Designing a minibinder against a DUF6876 domain protein

The binder covers a surface made of helical residues, a stretch of strand and neighbouring loops, where aromatic and aliphatic side chains lie among charged ones. This surface belongs to the DUF6876 domain-containing protein of Dyadobacter psychrotolerans, and the 77-residue binder meets it with two helices.

Target sequence: MRTEKLTKADLAEFTGTEQWYRHPIVKSTLYTDGIKYVAETAGAYWLIDEIAFQQTHPLVKNEEFQVWTLNVDLEQSKAVLTCDDGNDRIIYTKQISYTDFPLEEIKIYVTDNVILLPSEY

Starting binder sequence: KLSLEEYVKPELKRFIDMMNDFLDFFIFEIKEVLKSEEDDEEIEKLLKEIIKDAIAYFKRMLKEFIKRIKKYVKKNQ

In silico complex, binder last:
Amino acid sequence: MRTEKLTKADLAEFTGTEQWYRHPIVKSTLYTDGIKYVAETAGAYWLIDEIAFQQTHPLVKNEEFQVWTLNVDLEQSKAVLTCDDGNDRIIYTKQISYTDFPLEEIKIYVTDNVILLPSEY
Amino acid sequence: KLSLEEYVKPELKRFIDMMNDFLDFFIFEIKEVLKSEEDDEEIEKLLKEIIKDAIAYFKRMLKEFIKRIKKYVKKNQ
């Protein structure tokens, strides 16, 4: 059992970022202090990697503002990852067969090649 | 409480799924270099950089997978 568990309140405390971190493979993509915290606390670097890899997809990269949503079935440890254009038009969907991500939902924004939390926007 | 098989199989599927996404990205990068108008020497340099980054990322992913499996085994001793 983890000694610390990610909460929605933790996310809200990130109102901006002091540093930007470069994605190790998708070098044009950066992420914020808040995203680093999520990835480390929830063991969710796979989520950040997934979002970063999809930035080369024509439909995704052409959107200046992206809303990524992970919806988690905590009972079955399954999830659905979607990207929409900020106007509820879904442009990417992926079924996640297993995750121990601890929240039923997390939203992540991508704008200006930066992955960030809504509270940091 | 999950058995070892019940825990390892989903984690392995996760690892394989990420490797597939990485492979798609890697193929995209290679195609972009090969489409360039660079000479053979510059193309070789760019491909070596891509391969170096890919190897480093693969090693990191493998370490994380092993770490998650070790954590499960230790927790259930």
């Amino acid at each position: 059992m983890r000694t610390e568990k990610l909460t929605k309140a933790d996310l809200a405390e990130f109102t901006g970022t002091e540093q930007w971190y470069r994605h190790p493979i998708v070098k044009s993509t950066l992420y914020t202090d808040g995203i680093k915290y999520v990835a480390e606390t929830a063991g969710a670097y796979w989520l950040i990697d997934e979002i970063a890899f999809q930035q080369t997809h024509p439909l995704v990269k052409n959107e200046e503002f992206q809303v990524w949503t992970l919806n988690v079935d905590l009972e079955q440890s399954k999830a659905v990852l979607t990207c929409d254009d900020g106007n509820d038009r879904i442009i990417y969907t992926k079924q996640i067969s297993y995750t121990d991500f601890p929240l039923e939902e997390i939203k992540i924004y991508v704008t200006d090649n930066v992955i960030l939390l809504p509270s940091e926007y | 409480k999950l058995s070892l098989e019940e825990y390892v199989k989903p984690e392995l599927k996760r690892f394989i799924d990420m490797m597939n996404d990485f492979l798609d990205f890697f193929i995209f990068e290679i195609k972009e270099v090969l489409k360039s108008e660079e000479d053979d020497e510059e193309i070789e340099k760019l491909l070596k950089e891509i391969i170096k980054d890919a190897i480093a990322y693969f090693k990191r992913m493998l370490k994380e997978f092993i770490k998650r499996i070790k954590k499960y085994v230790k927790k259930n001793q």

Every structure here, and every gain, loss or tie, is estimated by computation rather than measured. Each design makes substitutions in the running best, which at first is the starting binder.

1. In the binder's second helix, Y57 rests against the target's I25, D49 and F53 and hydrogen-bonds to D49, while K75 has no lasting contact. Would Y to W at position 57, with K to E at position 75, make the complex more or less stable? It is predicted to be about equally stable, so the running best stands. W57 keeps the same partners and the hydrogen bond, and E75 only grazes the target's R2. Tryptophan, also an aromatic hydrogen-bond donor, seems able to do tyrosine's job.

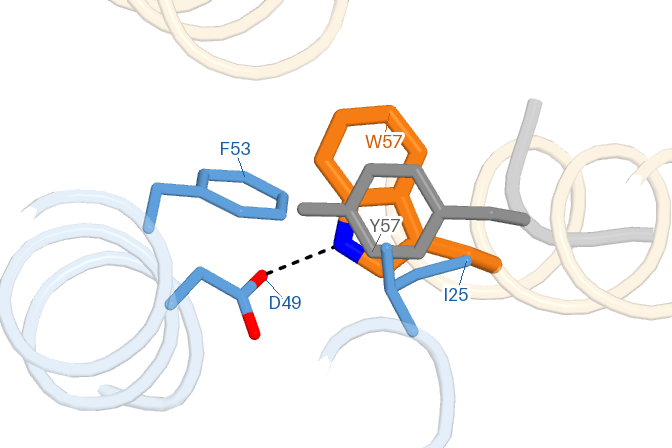
Y to W at position 57 beside the target's I25, D49 and F53, with the old side chain gray, the new one orange and target residues blue. In every panel, a dashed line is a polar contact in that particular model; the text follows the consensus of the predictions, so the two can differ.

2. In the binder's first helix, E11 lies against the target's Y98, and F25 against its I25, V26, F53 and T56. How do E to R at position 11 and F to Y at position 25 affect binding strength? Predicted strength increases, and this becomes the running best. R11 adds a hydrogen bond to Y98, and Y25 keeps the old ring's neighbours. The binder's R14 leaves the target's W46 and forms a salt bridge with its E50, though near the like-charged K94. The new polar links may explain the gain, but neither substitution is tested alone.

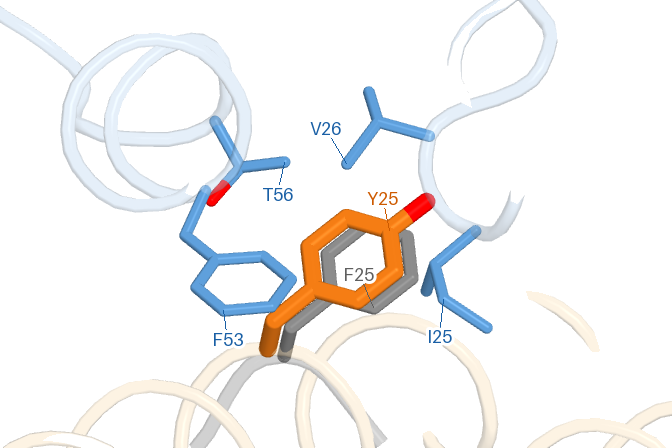
F to Y at position 25, with the target's I25, V26, F53 and T56.

3. The binder's R11 hydrogen-bonds to the target's Y98, and F28, further along the first helix, leans on the target's T56. Is R to E at position 11, with F to L at position 28, bad news for binding? Yes, predicted binding suffers badly, and both are dropped. E11 and L28 still touch those partners, but the hydrogen bond is gone, and the binder's R14 trades the target's E50 and I96 for W46. Undoing those polar links probably hurts, though the smaller side chain at 28 may share the blame.

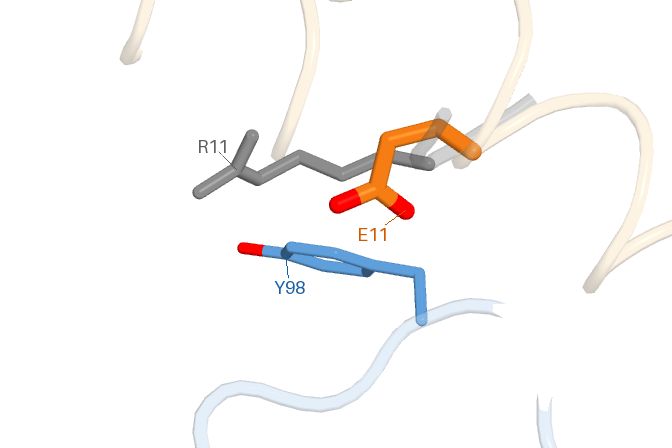
R to E at position 11, with the target's Y98.

4. The binder's R11 both lies against the target's Y98 and hydrogen-bonds to it. With R to K at position 11 alone, would the complex be more or less stable? Less stable, by prediction, so arginine stays. K11 touches Y98 without the hydrogen bond. Since the charge is unchanged, the reach and bonding geometry of arginine's flat guanidinium group appear to matter.

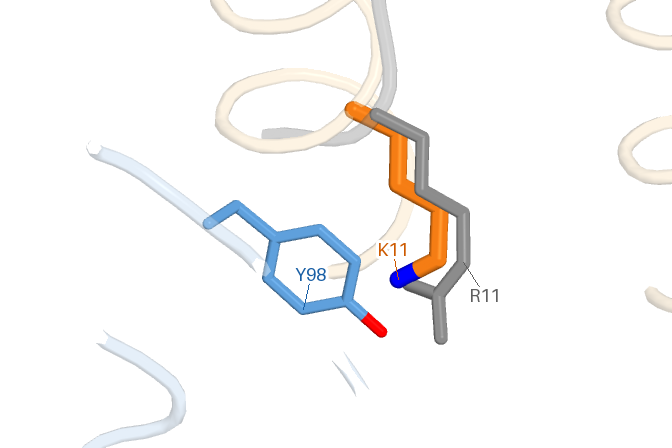
R to K at position 11, with the target's Y98.

5. D17, in the binder's first helix, hydrogen-bonds to S97 in a target loop. What does D to T at position 17 do to binding strength? Computed strength falls sharply, and the substitution is discarded. T17 makes no lasting contact, and the binder's M18 slips off the target's E50. Threonine probably cannot reach S97 as the carboxylate does, and its branching near the backbone tends to suit helices poorly.

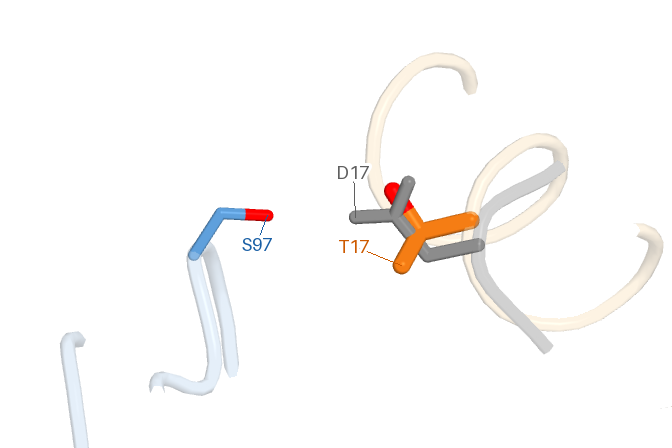
D to T at position 17, with the target's S97.

6. The binder's M18, in the first helix, touches the target's E50 and F53, while its Y57 covers I25, D49 and F53. Do M to I at position 18 and Y to K at position 57 spell trouble for binding? Yes, predicted binding is much weaker, and neither is kept. I18 touches only the target's W46. K57 retains I25 and forms a salt bridge with D49, but leaves F53. A new hydrogen bond from the binder's Y25 to the backbone of the target's I25 does not rescue the design. Lost aromatic packing or a poorly fitting isoleucine could each be responsible.

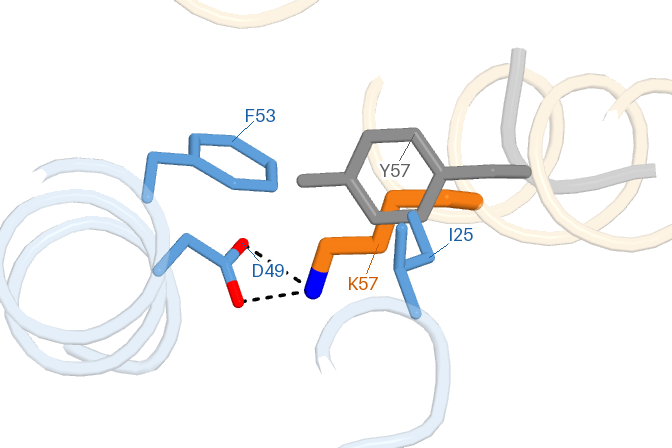
Y to K at position 57, with the target's I25, D49 and F53.

7. D21, in the binder's first helix, forms a salt bridge with the target's K94 but sits close to its negatively charged E50. Would D to S at position 21 leave the complex more or less stable? The prediction is more stable, giving a new running best. S21 hydrogen-bonds to both E50 and K94, and the binder's M18 gains contact with the target's D49. A small neutral hydroxyl can donate and accept hydrogen bonds, so it likely satisfies both charges without repelling either.

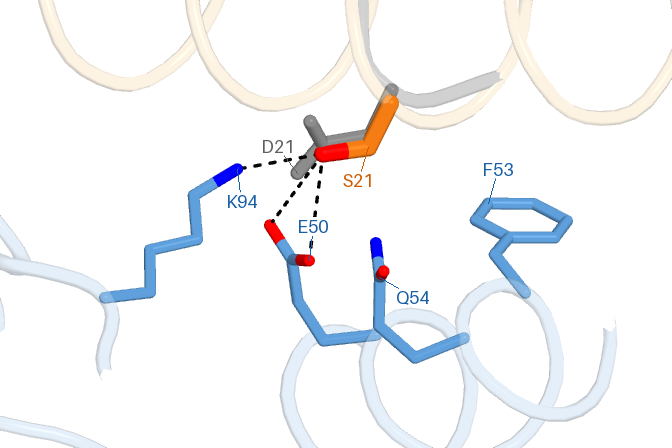
D to S at position 21, with the target's E50, F53, Q54 and K94.

8. The binder's S21 links the target's E50 and K94, and its neighbour F22 rests on the target's F53. How does binding strength respond to S to E at position 21 and F to L at position 22? It decreases in the model, so the running best stands. E21 forms a salt bridge with K94 but puts negative charge back beside E50, while L22 still touches F53. The binder's K13 also loses the target's S97. Renewed repulsion is a plausible cause, though the leucine may contribute.

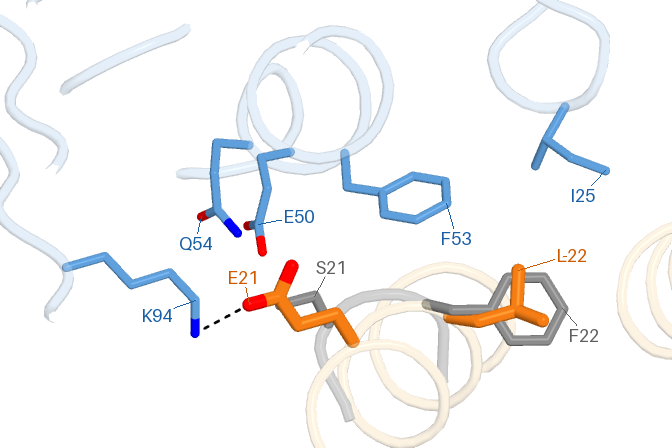
S to E at position 21 and F to L at position 22, with the target's I25, E50, F53, Q54 and K94.

9. R60, in the binder's second helix, only brushes the target's P24. Is R to Q at position 60 bad news for binding? No, the predicted effect is neutral, and arginine stays. Q60 has no lasting contact, which suggests that the fleeting touch contributes little.

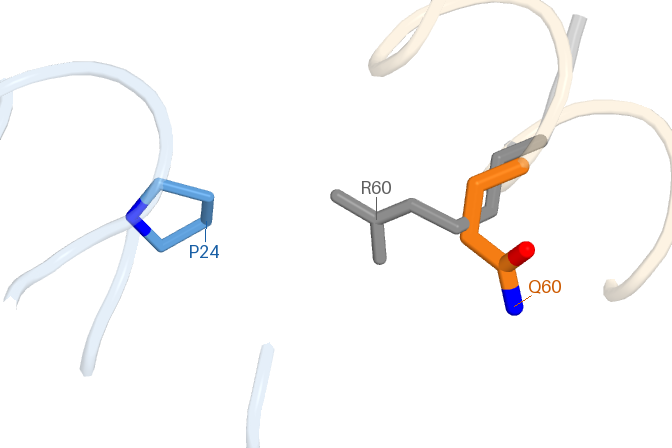
R to Q at position 60, with the target's P24.

10. The binder's R11 hydrogen-bonds to the target's Y98, while R14, a turn away, lies across the target's W46, I96 and Y98 and pairs with E50. Would R to N at position 11 and R to Y at position 14 make the complex more or less stable? Far less stable, by prediction, so both arginines remain. N11 touches Y98 without the hydrogen bond, and Y14 keeps W46 and Y98 but loses I96 and the salt bridge. Ring contacts apparently cannot replace the polar links, although the two losses cannot be weighed separately.

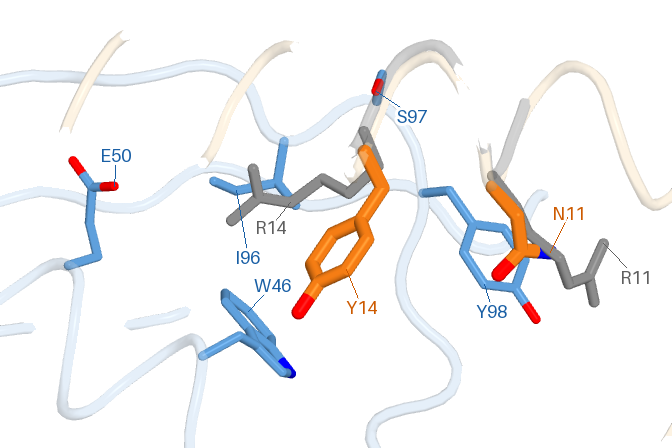
R to Y at position 14 and R to N at position 11, with the target's W46, E50, I96, S97 and Y98.

11. P10, in the binder's first helix, touches the target's Y98, as does R14, which also reaches W46, I96 and E50. What is the impact of P to Y at position 10 and R to K at position 14? Predicted binding strength decreases, and neither is kept. Y10 still meets Y98, but K14 loses I96 and E50 despite its positive charge. The binder's R11 swaps its hydrogen bond to Y98 for a salt bridge with the target's D100. Lysine may be a poor stand-in for arginine here too, or the bulky tyrosine may disturb its neighbours.

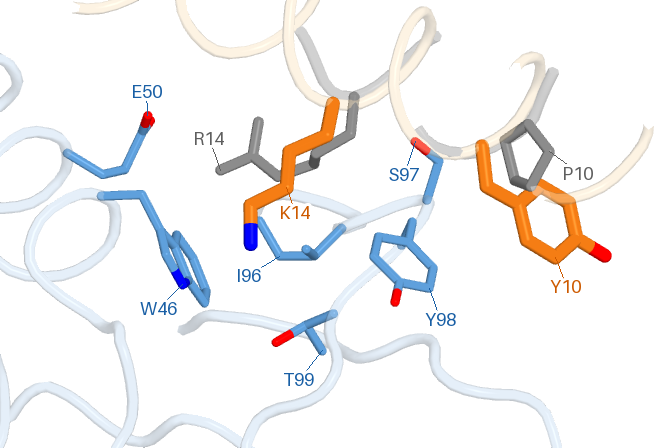
R to K at position 14 and P to Y at position 10, with the target's W46, E50, I96, S97, Y98 and T99.

12. The binder's F22 rests on the target's F53. Does F to M at position 22 hurt binding? No, predicted binding is about the same, and phenylalanine stays. M22 keeps the contact with F53, so a long, flexible hydrophobic chain seems an adequate replacement for the ring in this design.

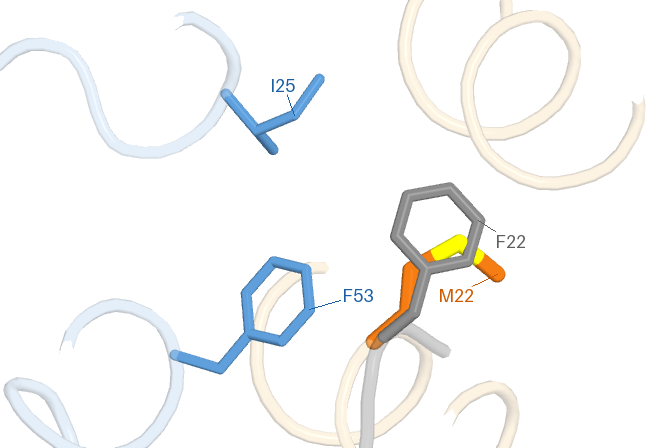
F to M at position 22, with the target's I25 and F53.

13. R68, in the binder's second helix, pairs with the target's D100 in the starting design but has no lasting contact in the running best. With R to K at position 68, would the complex be more or less stable? About equally stable in the model, so the running best is unchanged. K68 also stays clear of the target, which probably explains the tie. The binder's P10 loses the target's Y98 at no evident cost.

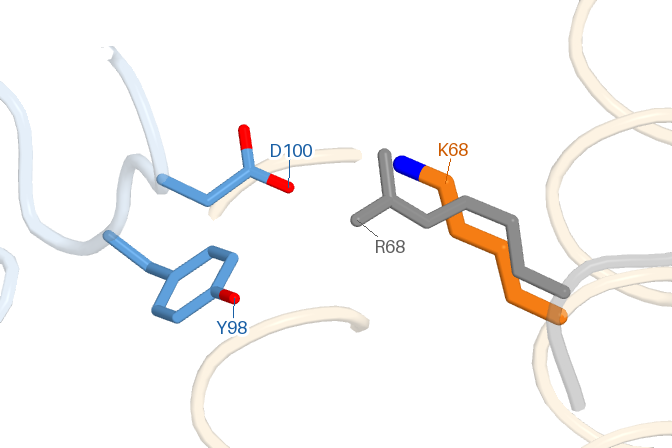
R to K at position 68, with the target's Y98 and D100.

14. The binder's D17 hydrogen-bonds to the target's S97, and M18 lies against the target's D49, E50 and F53. How do D to E at position 17 and M to L at position 18 affect binding strength? Predicted strength rises greatly, and this becomes the running best. E17 keeps the bond to S97, L18 settles against W46 and E50, and the binder's F22 now also reaches the target's I25. Glutamate's extra reach and leucine's fit against the tryptophan may both help, and both residues favor helices, but their shares are unknown.

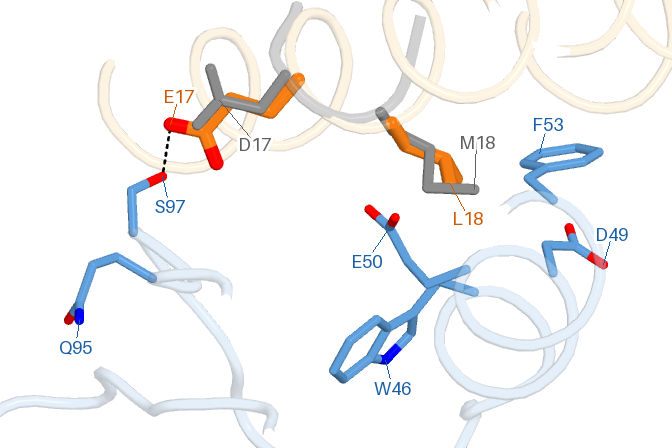
M to L at position 18 and D to E at position 17, with the target's W46, D49, E50, F53, Q95 and S97.

15. The binder's F22 touches the target's I25 and F53, while E38, in a binder loop, has no lasting contact. Is F to L at position 22, with E to K at position 38, bad news for binding? Yes, predicted binding suffers, and both are dropped. L22 keeps F53 but loses I25, and the binder's S21 comes against F53. K38 stays away from the target, making the leucine the likelier cause.

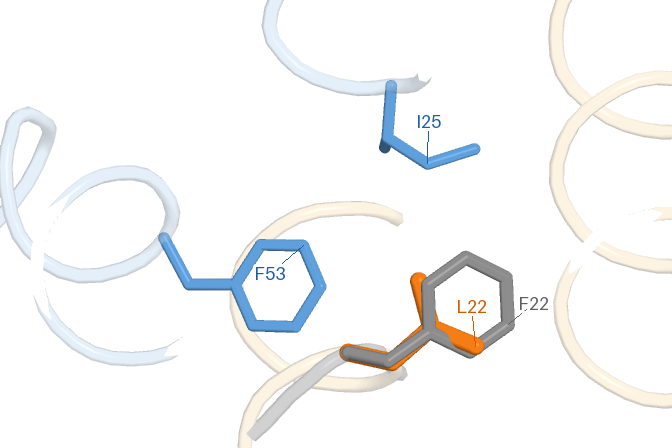
F to L at position 22, with the target's I25 and F53.

16. The binder's F22 spans the target's I25 and F53. Would F to L at position 22, on its own, make the complex more or less stable? The model says less stable, so phenylalanine stays. L22 again touches only F53, showing that this substitution is enough for a predicted loss. Shorter than phenylalanine or methionine, leucine probably fills the space less well.

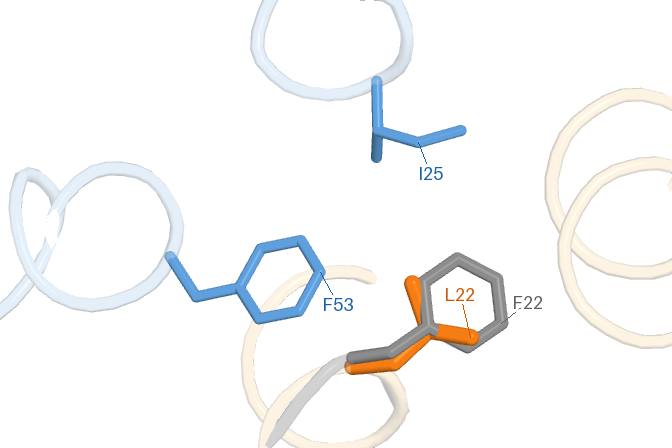
F to L at position 22 as a single substitution, with the target's I25 and F53.

17. The binder's S21 hydrogen-bonds to the target's E50 and K94. What does S to W at position 21 do to binding strength? Computed strength drops steeply, and serine is retained. W21 presses against the target's E50, Q54 and K94 but makes neither hydrogen bond. A bulky ring likely crowds these polar groups and shields them from water without offering them a partner.

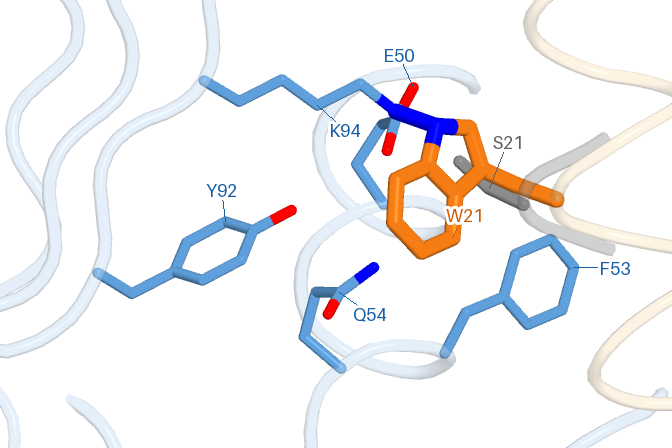
S to W at position 21, with the target's E50, F53, Q54, Y92 and K94.

18. In the binder's first helix, K13 lies against the target's S97, and F22 against its I25 and F53. Do K to D at position 13 and F to L at position 22 spell trouble for binding? Yes, predicted binding weakens, and neither is kept. D13 only skims S97, while L22 this time reaches both I25 and F53. Leucine alone already brings a loss, so the aspartate's effect is unclear, and touching I25 may matter less than how well the space is filled.

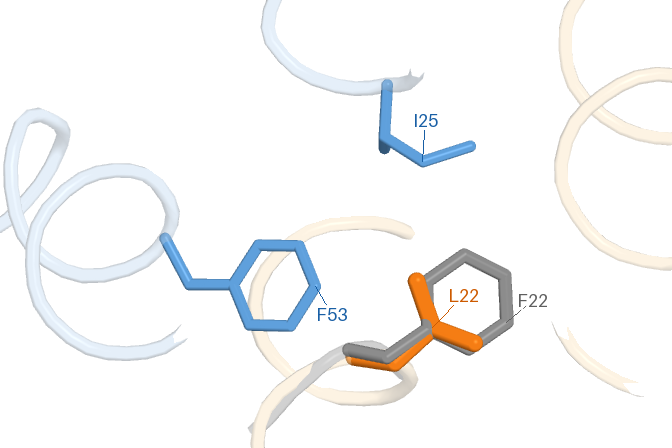
F to L at position 22, drawn with the target's I25 and F53.

The overall best is design 14, predicted to bind far better than the start, with a confidently modelled interface. It carries E to R at position 11, D to E at position 17, M to L at position 18, D to S at position 21 and F to Y at position 25.

Final binder sequence: KLSLEEYVKPRLKRFIELMNSFLDYFIFEIKEVLKSEEDDEEIEKLLKEIIKDAIAYFKRMLKEFIKRIKKYVKKNQ

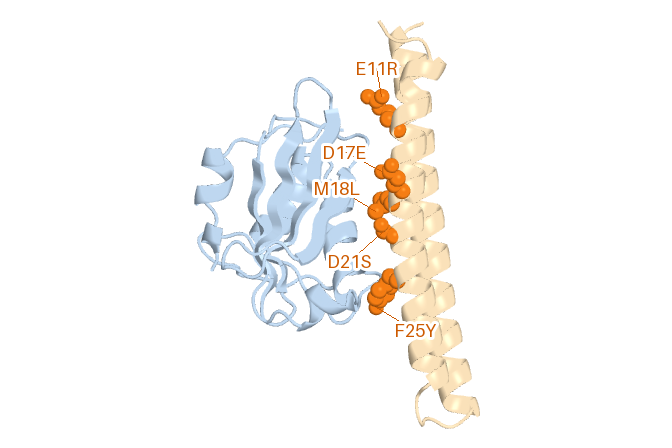
The whole final complex, with the target pale blue, the binder pale orange and the side chains that differ from the start as orange spheres.

Against this target, the predictions favor a first helix that alternates polar links with hydrophobic packing. They favor arginine at binder position 11 for the target's Y98, and at 14 for its E50 and I96, though 14 is never changed alone. A carboxylate at 17 reaches the target's S97, with glutamate doing best alongside leucine at 18, against W46. Position 21 suits a small neutral hydroxyl between the target's E50 and K94.

Around the target's I25 and F53, the predictions favor large hydrophobic side chains: phenylalanine at binder position 22 (methionine ties in an earlier design), an aromatic ring at 25, and tyrosine or tryptophan at 57 that also bonds to the target's D49. The binder's F28 on the target's T56, and its D53 paired with the target's K27, complete the interface, while the substitutions at 60 and 68 make little difference. The predictions argue against lysine at 11, threonine at 17, an acidic or bulky residue at 21 and leucine at 22.